# Designing a minibinder against an acyl carrier protein

One serine gives an acyl carrier protein its job, anchoring the arm that carries acyl chains. Our target is such a protein from Streptomyces, and the site takes in that serine, the helix it begins and a strand near the N-terminus.

Target sequence: MGGLVRFHVAARSLNRRMQHPLRTRESLLIATDVVNQLLVQRFGVAASRVEDGAPLGSLGLDSLALEELRLLIEDRLDIDLDAVELTPRDTVGRLVTVVGREVVT

Starting minibinder, 79 residues: SPLSEATIYHSPNRPNVVILRLPLPGGNRLRVRVAKEKSGEVVVTVKVKLRREPSEEELKEIMKAIEEAIKIALKLLSQ

All structures are computed, and every verdict on binding comes from prediction rather than measurement. Each candidate edits the best binder so far, called the parent. Residues belong to the binder unless marked as the target's.

## 1. Positions 9, 13 and 49

Where tyrosine 9 to glutamate, asparagine 13 to histidine and lysine 49 to alanine are made, predicted affinity falls sharply. In the parent, Tyr9 rests on target Ser63, Leu64 and Glu67, Asn13 grazes target Asp62, and Lys49 forms a salt bridge with target Asp80. The candidate has no reliable pose. Losing a ring and a positive charge may both hurt on this acidic surface. The parent stays.

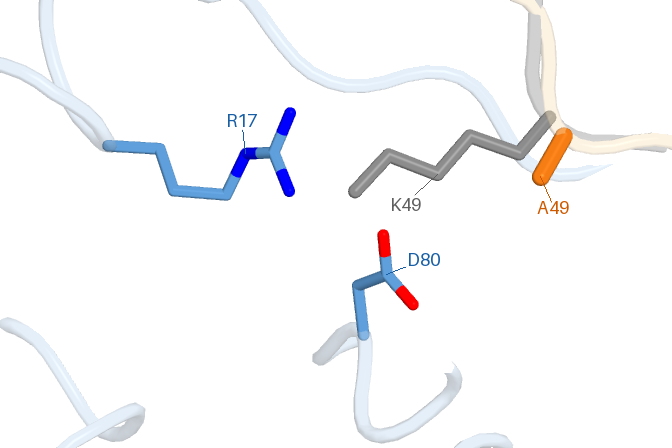
Lysine 49 to alanine, overlaid on the parent's pose near target Arg17 and Asp80, with the old side chain gray, the new orange and target residues blue. Here and below, any dashes link polar atoms that lie close in one sampled model; some don't hold up in repeat predictions, and the text doesn't count them.

## 2. Position 50

Swapping leucine 50 to valine is predicted to leave an equally good binder. Neither side chain holds a steady target contact, although packing of Glu41 on target Leu4 and Val46 on target Phe7 disappears. The edit is dropped.

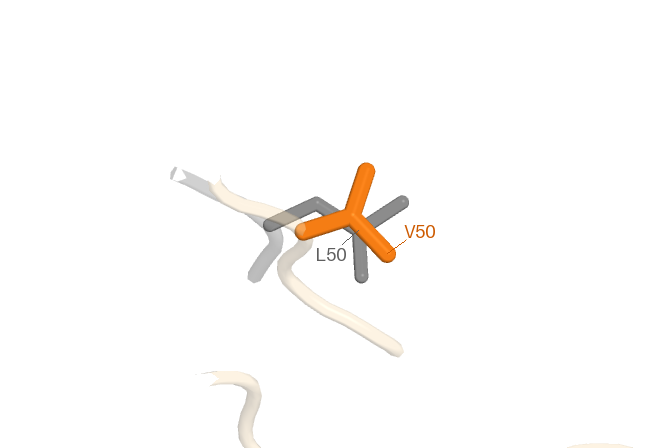
Leucine 50 to valine, with no target residue close enough to draw.

## 3. Positions 13, 21 and 29

For the binder carrying asparagine 13 to lysine, arginine 21 to asparagine and arginine 29 to glutamine, modelled association is disfavored relative to the parent. Both arginines pair with target Asp82 in the parent, and Arg21 also with target Glu67. Without a trustworthy pose for the candidate, we cannot assign blame. None is kept.

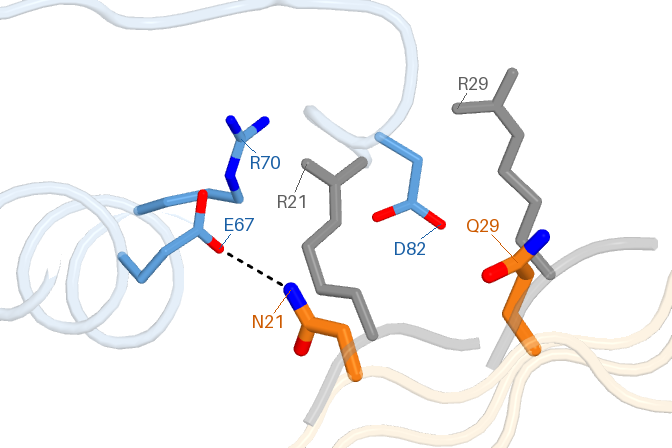
Arginine 21 to asparagine and arginine 29 to glutamine, beside target Glu67, Arg70 and Asp82.

## 4. Positions 14 and 41

The predicted consequence of arginine 14 to glutamine with glutamate 41 to aspartate is strengthened binding. In its loop, Gln14 still touches target Leu64 but lacks arginine's salt bridge to target Glu68. On the fourth strand, Asp41 lies against target Leu4 as glutamate does. These contacts do not explain the gain. Both edits enter the new parent.

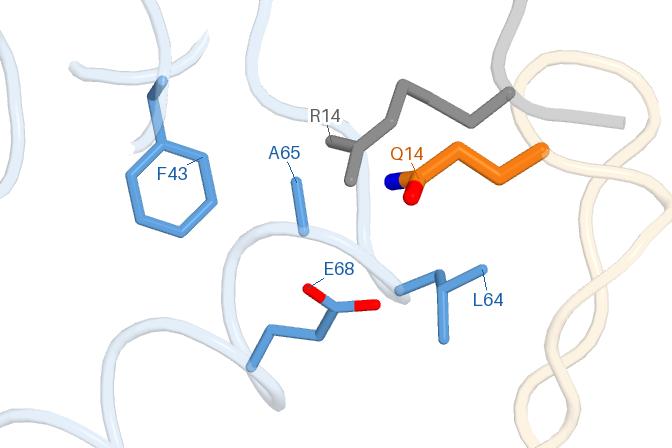
Arginine 14 to glutamine, near target Phe43, Leu64, Ala65 and Glu68.

## 5. Positions 51 and 63

Where arginine 51 to lysine and methionine 63 to arginine are made, computed affinity is preserved. Loop position 51 loses its contact with target Leu14, and Gln14 leaves target Leu64, suggesting that neither contact is essential. Helix position 63 has no steady target partner either way. The parent stands.

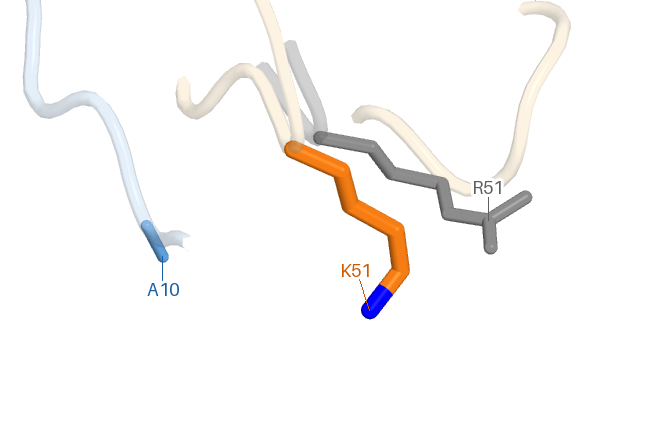
Arginine 51 to lysine near target Ala10, with the parent overlaid on the new pose.

## 6. Position 50

Swapping leucine 50 to valine in this parent leaves predicted binding about level. Leucine only brushes target Arg12 and Ser13, whereas Val50 makes a backbone hydrogen bond with target Arg12. Such bonds need no particular side chain, and this one brings no evident gain. We keep leucine.

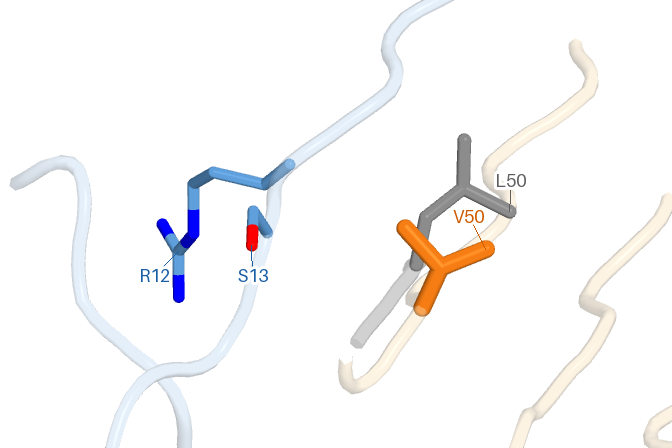
Leucine 50 to valine, beside target Arg12 and Ser13.

## 7. Position 29

With arginine 29 to lysine, modelled association is on par with the parent. On the third strand, lysine preserves both the packing and the salt bridge with target Asp82, so either positive residue seems adequate. Gln14 again leaves target Leu64. Arginine is retained.

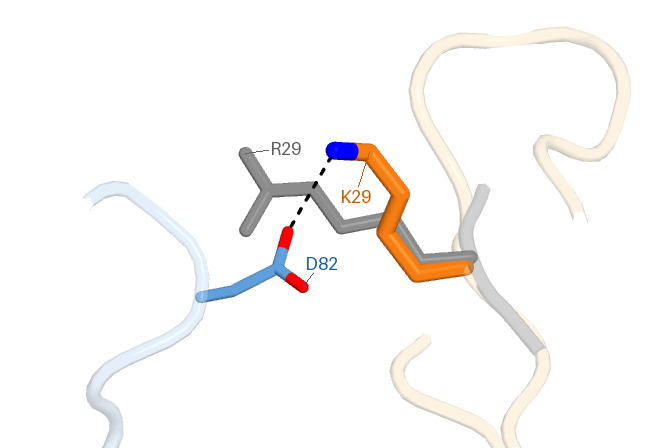
Arginine 29 to lysine beside target Asp82, with the parent overlaid on the new pose.

## 8. Position 21

The expected consequence of arginine 21 to serine is tighter binding. On the second strand, Arg21 bridges to target Glu67 and Asp82 but also approaches the positive target Arg70. Serine has no steady target contact, and the bridges from Arg29 to target Asp82 and Arg31 to target Glu74 also vanish. Relief of repulsion or crowding may outweigh these losses. Asparagine also removes the charge in candidate 3, but its companion edits obscure its effect. Ser21 is carried forward.

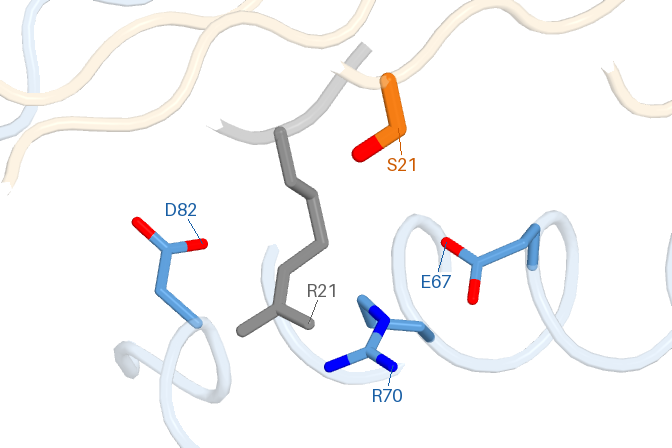
Arginine 21 to serine, facing target Glu67, Arg70 and Asp82.

## 9. Position 14

Where glutamine 14 to lysine is made, predicted affinity climbs. The contact moves from target Leu64 to a salt bridge with target Glu68, and Lys47 gains packing on target Leu71. Charge alone is an incomplete explanation, because the starting arginine makes that bridge too. Perhaps lysine's slimmer tip fits better. This becomes the parent.

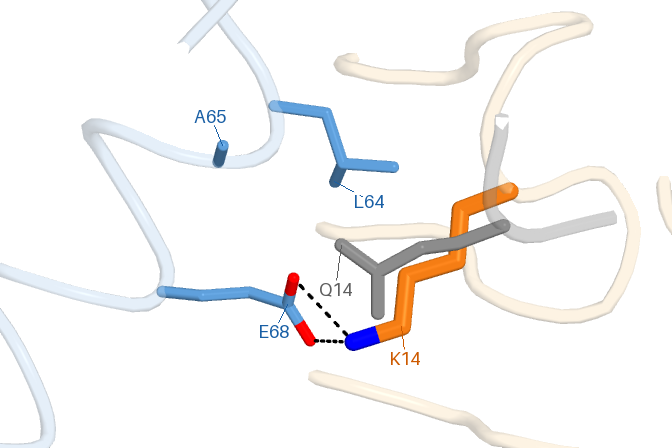
Glutamine 14 to lysine, near target Leu64, Ala65 and Glu68.

## 10. Positions 46 and 51

Swapping valine 46 to leucine and arginine 51 to glutamate should give an equally good binder, by prediction. Leu46 keeps the backbone bond to target His8 and adds one to target Ala10. Glu51 touches target Leu14, where arginine has no steady contact. The additions bring no clear benefit, and neither edit is kept.

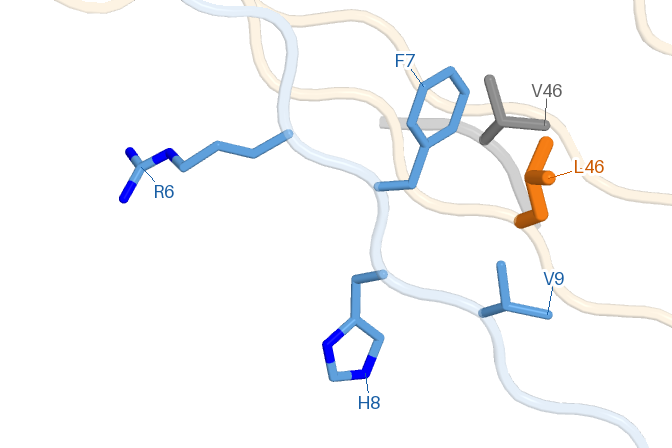
Valine 46 to leucine, along target Arg6, Phe7, His8 and Val9.

## 11. Positions 52, 59 and 72

For the binder carrying arginine 52 to glutamine, leucine 59 to arginine and isoleucine 72 to glutamate, modelled association is favored over the parent. None of these loop and helix positions steadily touches the target, before or after. Elsewhere, Glu37 gains a salt bridge to target Arg6, and Asp41 engages target Leu4 and Arg6 more closely, while packing on target Arg70 and Leu71 thins. The effect is presumably indirect, and all three edits go forward together.

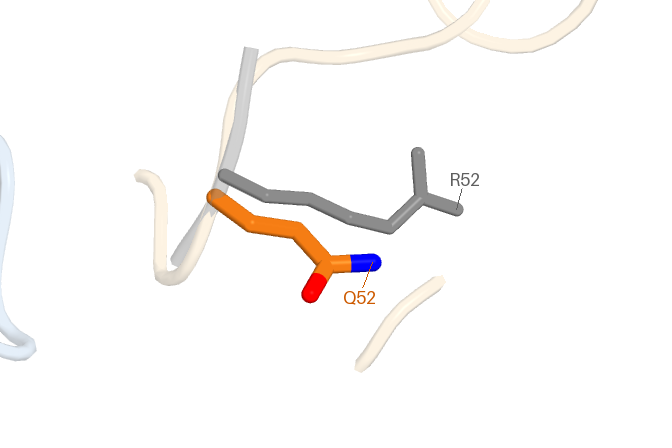
Arginine 52 to glutamine, with the parent overlaid on the new pose and no target residue within drawing range.

## 12. Positions 46 and 51

The computed consequence of valine 46 to glutamine with arginine 51 to tyrosine is preserved binding. Gln46 packs against target Val9, and Tyr51 reaches target Arg12, Arg17 and Asp80, which improves on arginine's glancing contacts. However, backbone bonds to target Ala10 and Arg12 are lost, possibly cancelling the gain. The parent remains.

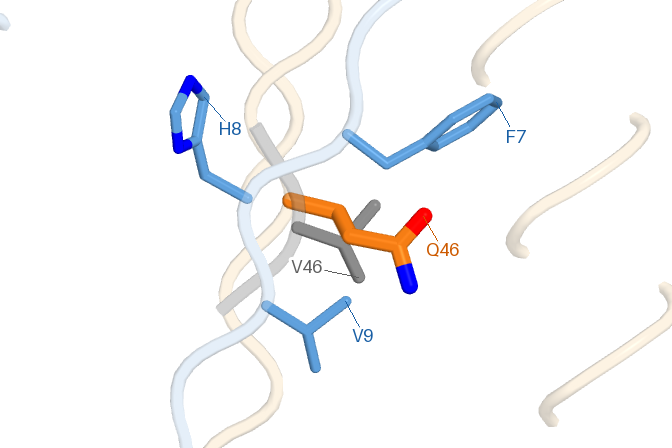
Valine 46 to glutamine, along target Phe7, His8 and Val9.

## 13. Positions 9 and 43

Where tyrosine 9 to leucine and valine 43 to lysine are made, predicted affinity drops steeply, and no dependable pose emerges. Leucine may cover less of the target helix than the ring does. Lysine could also be repelled by target Arg6, which Val43 only skims. Both edits are discarded.

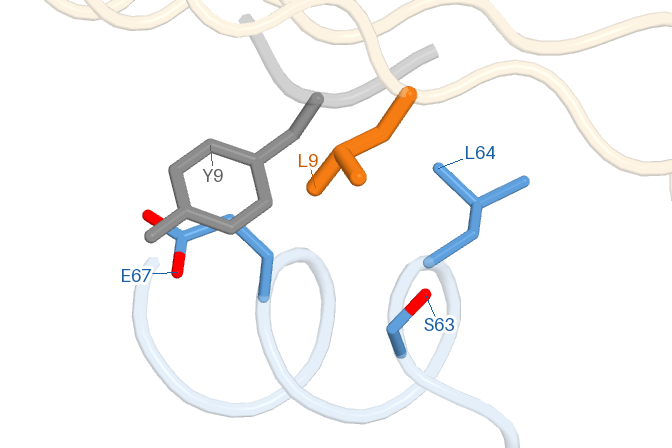
Tyrosine 9 to leucine, against target Ser63, Leu64 and Glu67.

## 14. Positions 14 and 46

Swapping lysine 14 to arginine and valine 46 to glutamine is predicted to leave a far weaker binder. Arg14 gives up the bridge to target Glu68 and lies on target Leu64. Gln46 keeps its backbone bonds, but Val48 loses its own, and Asn13 releases target Asp62. Since candidate 12 tolerates Gln46, suspicion falls on arginine, though it is not tested alone here. The parent is unchanged.

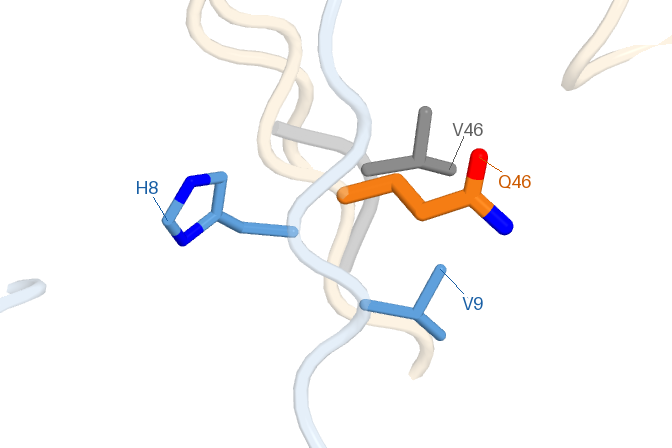
Valine 46 to glutamine, beside target His8 and Val9.

## 15. Positions 42, 44 and 47

With valine 42 to alanine, valine 44 to phenylalanine and lysine 47 to glycine, modelled association is strongly disfavored. The binder adopts a different pose. Positions 42 and 44 lose their backbone pairing with target Leu4, Arg6 and His8, and position 47 loses its salt bridge to target Glu74. Valine favors strands more than alanine or glycine does, so the pairing edge may be destabilized. We keep the parent.

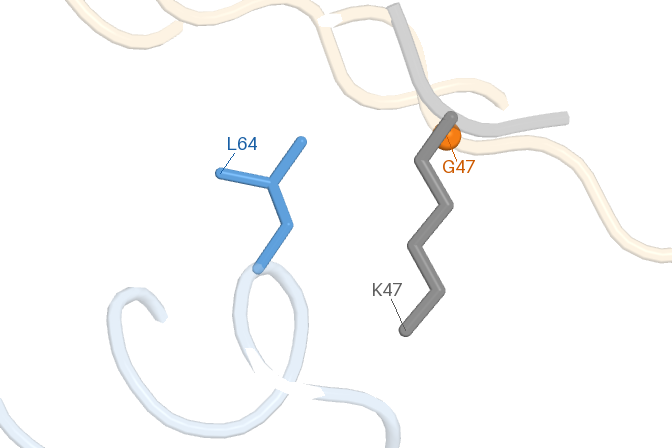
Lysine 47 to glycine near target Leu64, with the parent overlaid on the new pose.

## 16. Positions 9 and 49

The predicted consequence of tyrosine 9 to leucine with lysine 49 to asparagine is weakened binding. Leu9 still touches target Leu64 and Glu67 but misses Ser63. Asn49 replaces lysine's salt bridges to target Glu74, Asp80 and Asp82 with neutral hydrogen bonds. Either loss could matter, and neither edit is kept.

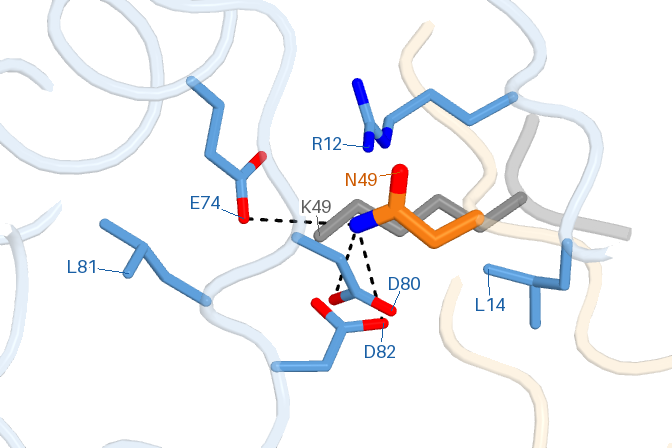
Lysine 49 to asparagine, among target Arg12, Leu14, Glu74, Asp80, Leu81 and Asp82.

## What this target wants

Candidate 11 is the best overall, with a confidently modelled interface and far better predicted binding than the start. It carries Lys14, Ser21, Asp41, Gln52, Arg59 and Glu72.

Final sequence: SPLSEATIYHSPNKPNVVILSLPLPGGNRLRVRVAKEKSGDVVVTVKVKLRQEPSEEERKEIMKAIEEAIKEALKLLSQ

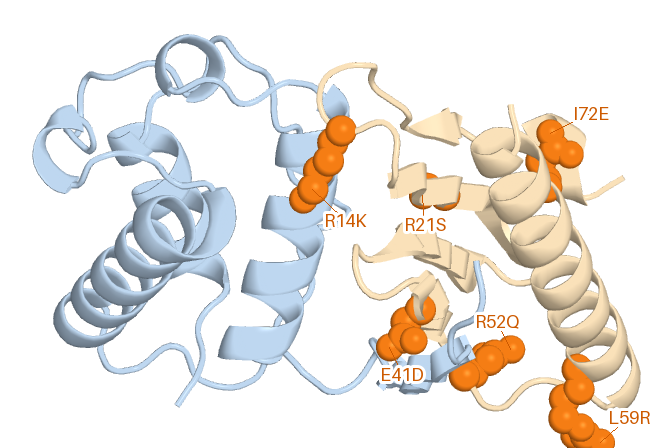
The final complex, with the target pale blue, the binder pale orange and side chains that differ from the start as orange spheres.

The predictions favor a binder strand that pairs with the target from Leu4 to Leu14, through the backbones of Val42, Val44, Val46, Val48 and Leu50. Positions 46 and 50 tolerate some variation. At one end, acidic Glu37 and Asp41 meet target Arg6.

On the target helix, the favored designs cover Leu64 with Tyr9, Val17 and Ile19, while Ser11 and Asn13 hydrogen-bond to nearby target Asp62. Positive side chains meet the target's acids: Lys14 and Arg33 at Glu68, Arg31 at Glu67 and Asp82, Lys47 at Glu74, and Lys49 at Glu74, Asp80 and Asp82.

The predictions argue against arginine at 21, near target Arg70, where small, neutral serine does better, and they prefer lysine to glutamine and probably to arginine at 14. They also discourage replacing Tyr9 or Lys49, or disturbing positions 42, 44 and 47, although that evidence comes only from combined edits.